# Mutating a minibinder against an SsgA family regulator

The target is an SsgA family sporulation and cell division regulator from Actinospica, possibly one domain of the protein.

Target sequence: MSTMTECLTAHLIIDQEAGVDFTITASYDVTDPYAVRLDFPVLGPDGHLLNWVFGRALLDEGLSGPAGEGDVHVWPCGPDLVMLELCSETGSALMALPARQVRAFLFLSYAEVPPGYEGDYIEIDRLLHDLTDRA

Starting design, a 91-residue minibinder: SSSSERREELLSQIREKVKEAEESDDDDEEERKAKLVEILELYIELVQLNGSKYDAEIAEVAAKVYDLMRKNLGSSSIFPIFFPVLNFNRQ

Every structure and outcome here is a computed prediction, with no binding measured.

The binder meets the target mainly through helices 2 and 4. On helix 2, L40, Y43, I44 and V47 cover target V20, F22, P41 and V42, while Y43 and Q48 hydrogen-bond to the target backbone. On helix 4, I81 rests against target W52 and L86, and F82 sits among target L12, F22, F40 and V42. Between them, A62 of helix 3 touches target L43.

Each candidate is compared with the reference, the best design so far, which is initially the starting design. Mutations always refer to the binder.

## 1. Y54F, I58P, I81L

With Y54F, I58P and I81L together, predicted affinity decreases sharply. In the reference, loop residue Y54 touches target G47, I58 grazes target L43, and I81 lies against target W52 and L86. The candidate cannot be placed reliably, so its contacts are unknown. Proline at 58 may disrupt helix 3, but the mutations cannot be separated.

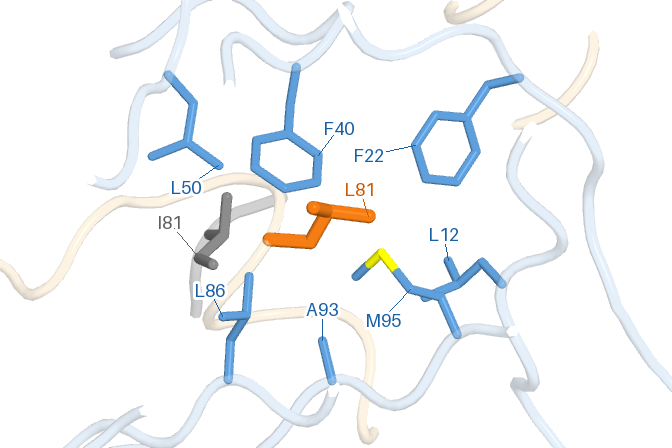
I81L near target L12, F22, F40, L50 and L86, with the old side chain gray, the new one orange and target residues blue. These views use one predicted model apiece and draw its polar contacts as dashes; the discussion ignores those that don't recur across predictions.

## 2. Q48Y

Q48Y alone brings a large decrease in predicted affinity. The glutamine, on helix 2, hydrogen-bonds to the backbone of target T23 and leans on target P41. With tyrosine, no dependable binding arrangement emerges. A rigid aromatic ring probably cannot reproduce the bond that a slender, flexible amide makes here.

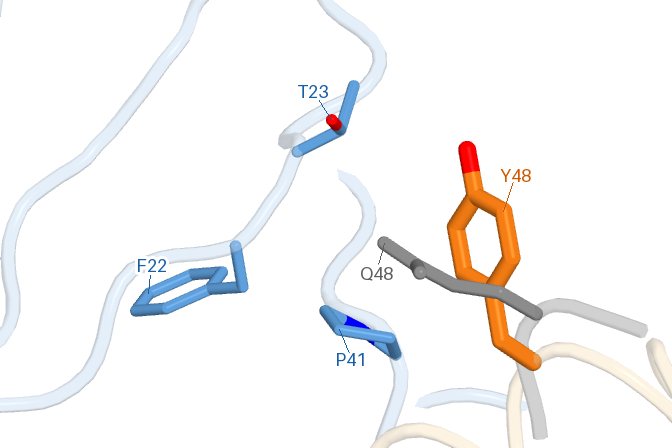
Q48Y beside target F22, T23 and P41.

## 3. A62R

Predicted affinity decreases steeply with A62R. Alanine's methyl group fits against target L43, whereas the arginine candidate has no trustworthy pose. The likely explanation is that a long, charged side chain is poorly accommodated where helix 3 meets this nonpolar target residue.

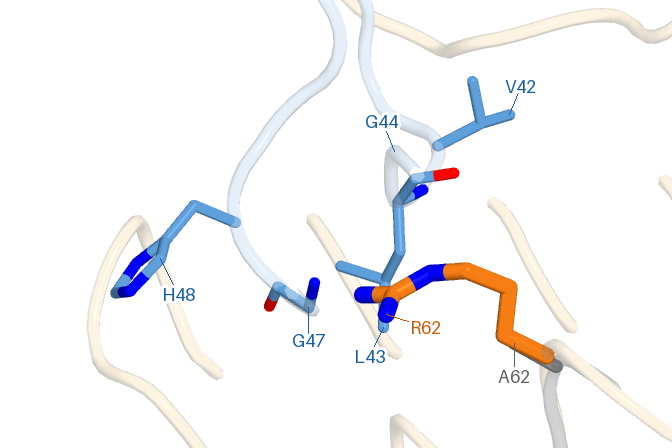
A62R, laid onto the earlier design's pose, near target V42, L43, G44, G47 and H48.

## 4. A59L, I81V, F88L

This candidate combines A59L, I81V and F88L, and predicted affinity decreases greatly. V81 touches target S92 and A93 instead of the large hydrophobic W52 and L86. L59 loses alanine's faint contact with target L43, and position 88 has no stable target contact before or after. The bond from Q48 to target T23 and the contact from A62 to target L43 also vanish. Any of these losses could contribute, and the starting design remains the reference.

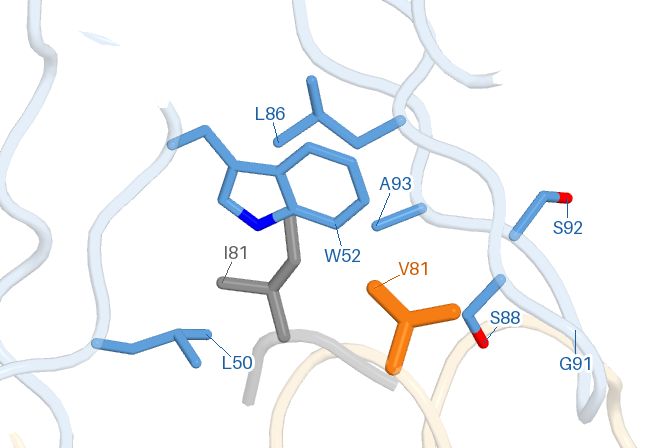
I81V among target W52, L86, S88, G91, S92 and A93.

## 5. L40F, I44V, P80A

With L40F, I44V and P80A, predicted affinity increases. On helix 2, the new phenylalanine keeps leucine's contact with target V20 and also reaches target L12, while V44 retains target F22 and P41. On helix 4, A80 touches target T90 where proline touched G91.

The pose shifts. Binder V37, Q48 and P84 gain contacts with target I14, F22 and L50, respectively, and binder E30 leaves the like-charged target E17. Fuller coverage of the hydrophobic strands is a plausible cause, though no single mutation can be credited. This candidate becomes the reference.

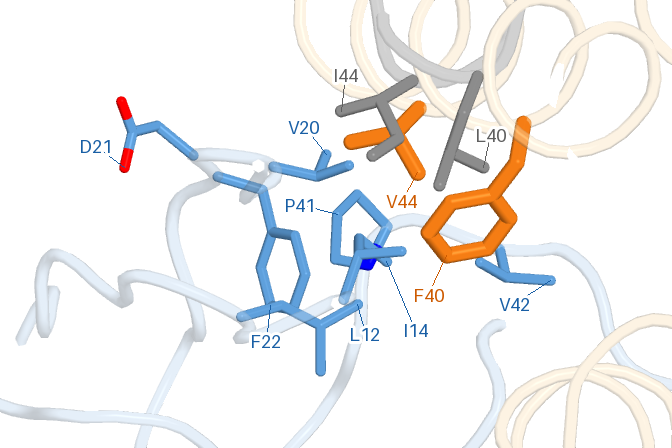
I44V and L40F against target L12, I14, V20, F22, P41 and V42.

## 6. F40L, V44I, I81V

Two reversions, F40L and V44I, accompany I81V, and predicted affinity decreases. L40 no longer reaches target L12, while I44 keeps the same partners as valine. The shorter V81 holds target W52, G91 and S92 but loses L86, C87, S88 and A93. The pose moves, returning binder E30 to the vicinity of target E17. Thinner packing at 40, 81 or both may explain the result.

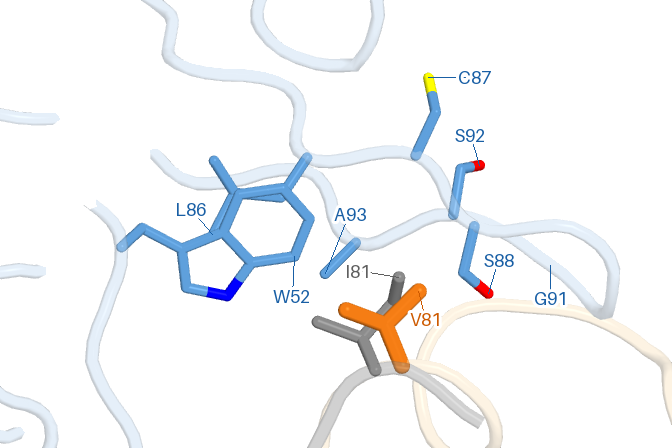
I81V with target W52, L86, C87, S88, G91, S92 and A93.

## 7. V44I

V44I by itself leaves predicted affinity essentially unchanged. Both branched hydrophobic side chains lie against target F22 and P41, so the extra carbon appears to matter little. This suggests that the other mutations drive the outcomes of candidates 5 and 6. The reference keeps V44.

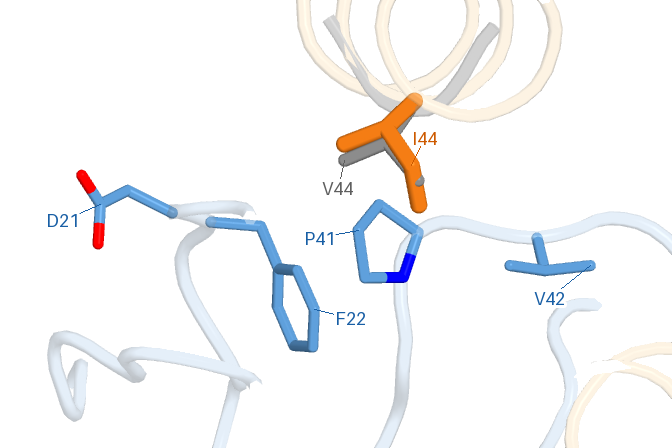
V44I next to target D21, F22, P41 and V42.

## 8. I78T, A80P, N89Y

Predicted affinity decreases when I78T, A80P and N89Y are combined. In the reference, I78 nestles against target L12, I14 and A93, but the smaller, polar threonine only brushes I14. P80 gives up alanine's contact with target T90, and Y89 finds no lasting partner where asparagine skimmed target N51 and V53. As the pose shifts, binder I81 also loses target L86. Helix 4 seems less well seated, though the responsible mutation is unclear.

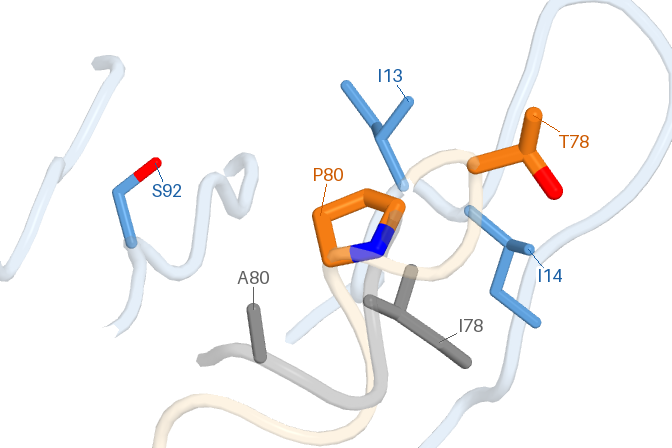
I78T and A80P near target I13, I14 and S92, with the old binder laid onto the new pose.

## 9. A62P

A62P produces a large decrease in predicted affinity. Proline keeps only a marginal contact with target L43, and farther away, binder I81, F82 and F83 lose target L86, F22 and V42, respectively. Proline lacks the backbone NH needed within a helix, so it may distort helix 3 and unsettle the neighboring segment. Taken with A62R, this suggests that the position needs a side chain that is both small and helix-friendly.

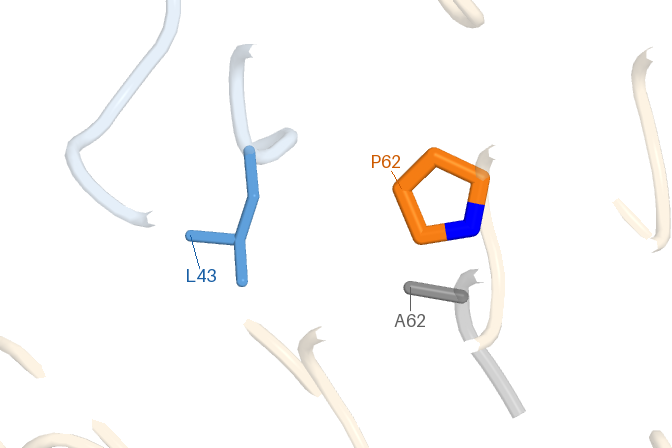
A62P beside target L43, with the old binder laid onto the new pose.

## 10. E41Q

Predicted affinity holds about steady with E41Q. Glutamate and glutamine both touch target V20 from helix 2. They are similar in shape and the partner is nonpolar, so the charge probably contributes little. The reference retains E41.

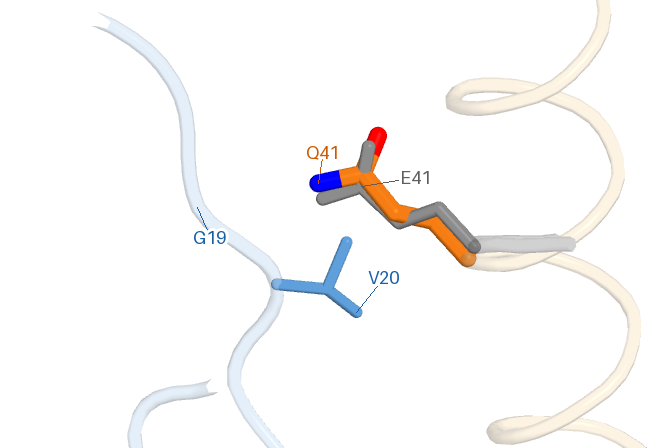
E41Q beside target G19 and V20.

## 11. V44M, F88E, N89L

For V44M with F88E and N89L, predicted affinity decreases strongly. Methionine adds target V20 and V42 to valine's partners, F22 and P41, but binder F82 loses target V42. In the terminal loop, faint contacts from F88 to target W52 and D71, and from N89 to target N51 and V53, disappear. Methionine might crowd F82, but the contacts do not clearly explain so large an effect, and the loop mutations may share in it.

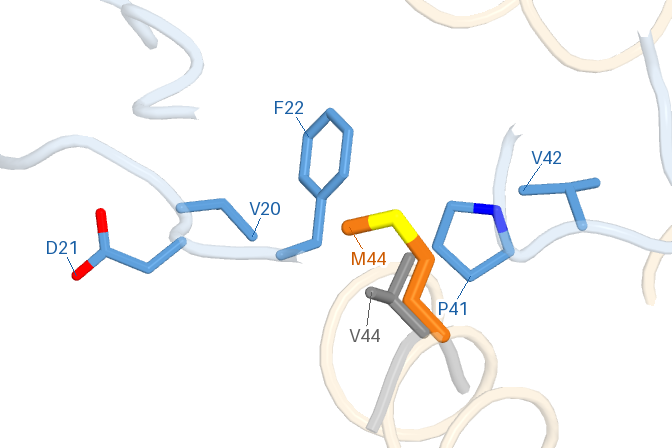
V44M among target V20, D21, F22, P41 and V42.

## 12. I81P

I81P increases predicted affinity. Proline keeps isoleucine's contacts with target W52, L86, C87, S92 and A93, releases S88 and G91, and gains a hydrogen bond from its backbone to W52. Elsewhere, binder R70 bonds to target T90, and binder V47 and F79 pick up target V42 and L12. Some contacts go, including the salt bridge from binder K33 to target D15.

The ring may fix the backbone in a shape that suits this pocket while still supplying a nonpolar surface, something isoleucine, leucine and valine cannot do in the same way. This candidate becomes the reference.

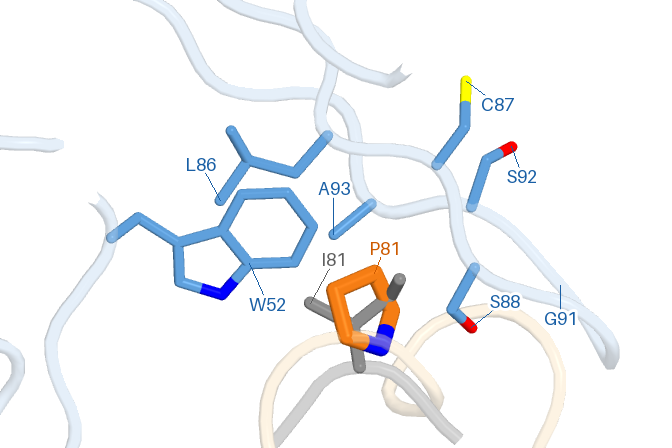
I81P among target W52, L86, C87, S88, G91, S92 and A93.

## 13. S3K, I78P, F82L

Together, S3K, I78P and F82L decrease predicted affinity. Position 3, on helix 1, makes no persistent target contact in either form, and P78 touches target I14 as isoleucine does. The clearest change is at 82, where phenylalanine spans target L12, F40, V42, L50, A93 and M95, but leucine reaches only L12 and F40. The hydrogen bonds from binder R70 and P81 also go. An underfilled hydrophobic pocket is a likely contributor.

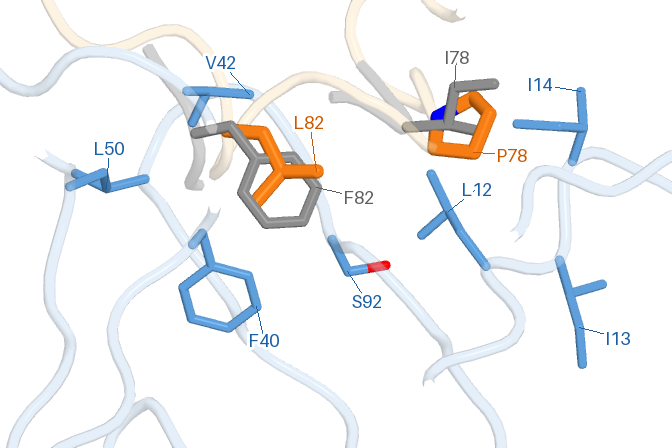
F82L and I78P with target L12, I14, F40, V42, L50 and S92.

## 14. S77K

With S77K, predicted affinity barely moves. Position 77 pairs with target S92 through a hydrogen bond between the two backbones, which lysine makes just as serine does. The bond from binder R70 to target T90 disappears without evident cost, suggesting it is dispensable. The reference keeps S77.

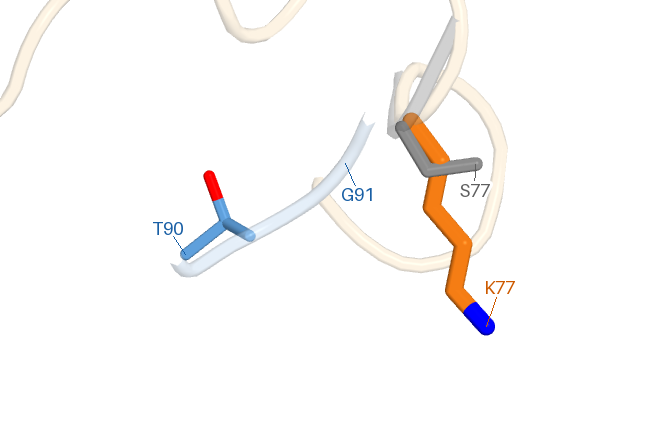
S77K near target T90 and G91.

## 15. I78P

On its own, I78P leaves predicted affinity about the same and is not carried forward. Proline preserves the nonpolar contact with target I14. Binder F40 gains target F22, while binder P81 loses its hydrogen bond to target W52, so that bond alone probably does not explain the benefit of I81P. The result also points to F82L as the likelier cause of the decrease in candidate 13.

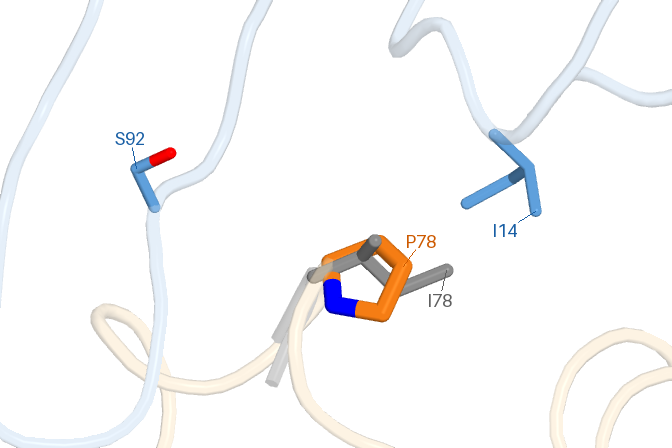
I78P beside target I14 and S92.

## 16. I78P, F82L, N89F

Combining I78P, F82L and N89F gives a large decrease in predicted affinity. P78 still touches target I14, and position 89 has no consistent partner before or after. L82 retains only target F40 from phenylalanine's broad pocket, and the backbone bond between binder S77 and target S92 is lost. F82L is again the main suspect, although it is never tested alone and N89F may add to the effect.

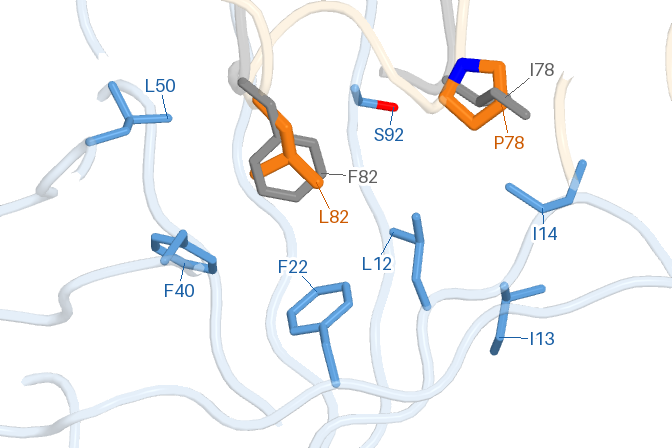
F82L and I78P with target L12, I14, F22, F40, L50 and S92.

## 17. E41A

E41A makes little difference to predicted affinity. Alanine still touches target V20, so the contact seems to need only the base of the side chain, consistent with E41Q. Binder F40 gains target F22 and binder V47 loses target V42. The reference stands.

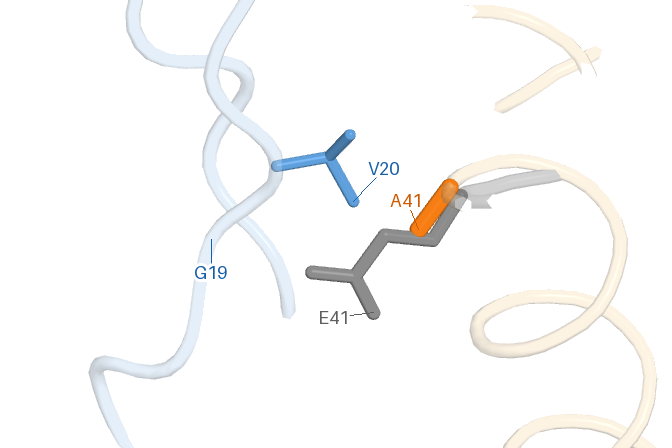
E41A beside target G19 and V20.

## The best design and what the target wants

Candidate 12 is the best overall. It carries L40F, I44V, P80A and I81P, and its predicted affinity is far above that of the starting design, with a confidently modelled interface.

Final sequence: SSSSERREELLSQIREKVKEAEESDDDDEEERKAKLVEIFELYVELVQLNGSKYDAEIAEVAAKVYDLMRKNLGSSSIFAPFFPVLNFNRQ

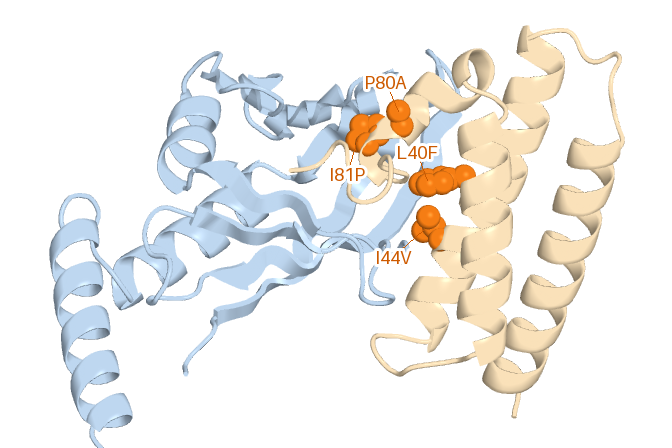
The final complex, with the target pale blue, the binder pale orange and side chains that differ from the start as orange spheres.

The predictions favor close hydrophobic coverage from two segments of the binder. On helix 2, the preferred pattern is an aromatic residue at 40 over target L12, V20 and V42, and valine or isoleucine at 44 against target F22 and P41. Glutamine at 48 bonds to the backbone of target T23, and tyrosine at 43, never varied, bonds to the backbone of target L43.

On helix 4, the predictions favor proline at 81 against target W52 and L86, and phenylalanine at 82 in the pocket lined by target L12, F40, V42, L50, A93 and M95. Position 78 accepts nonpolar isoleucine or proline against target I14. The support for F40, A80 and F82 comes from combined mutations and is less direct. Positions 41 and 77 tolerate the substitutions tried.

The clearest things to avoid are tyrosine at 48 and arginine or proline at 62, where alanine suits target L43. Smaller side chains at 40 and 82, valine at 81, threonine at 78 and methionine at 44 also warrant caution, since each appears only in combinations with lower predicted affinity.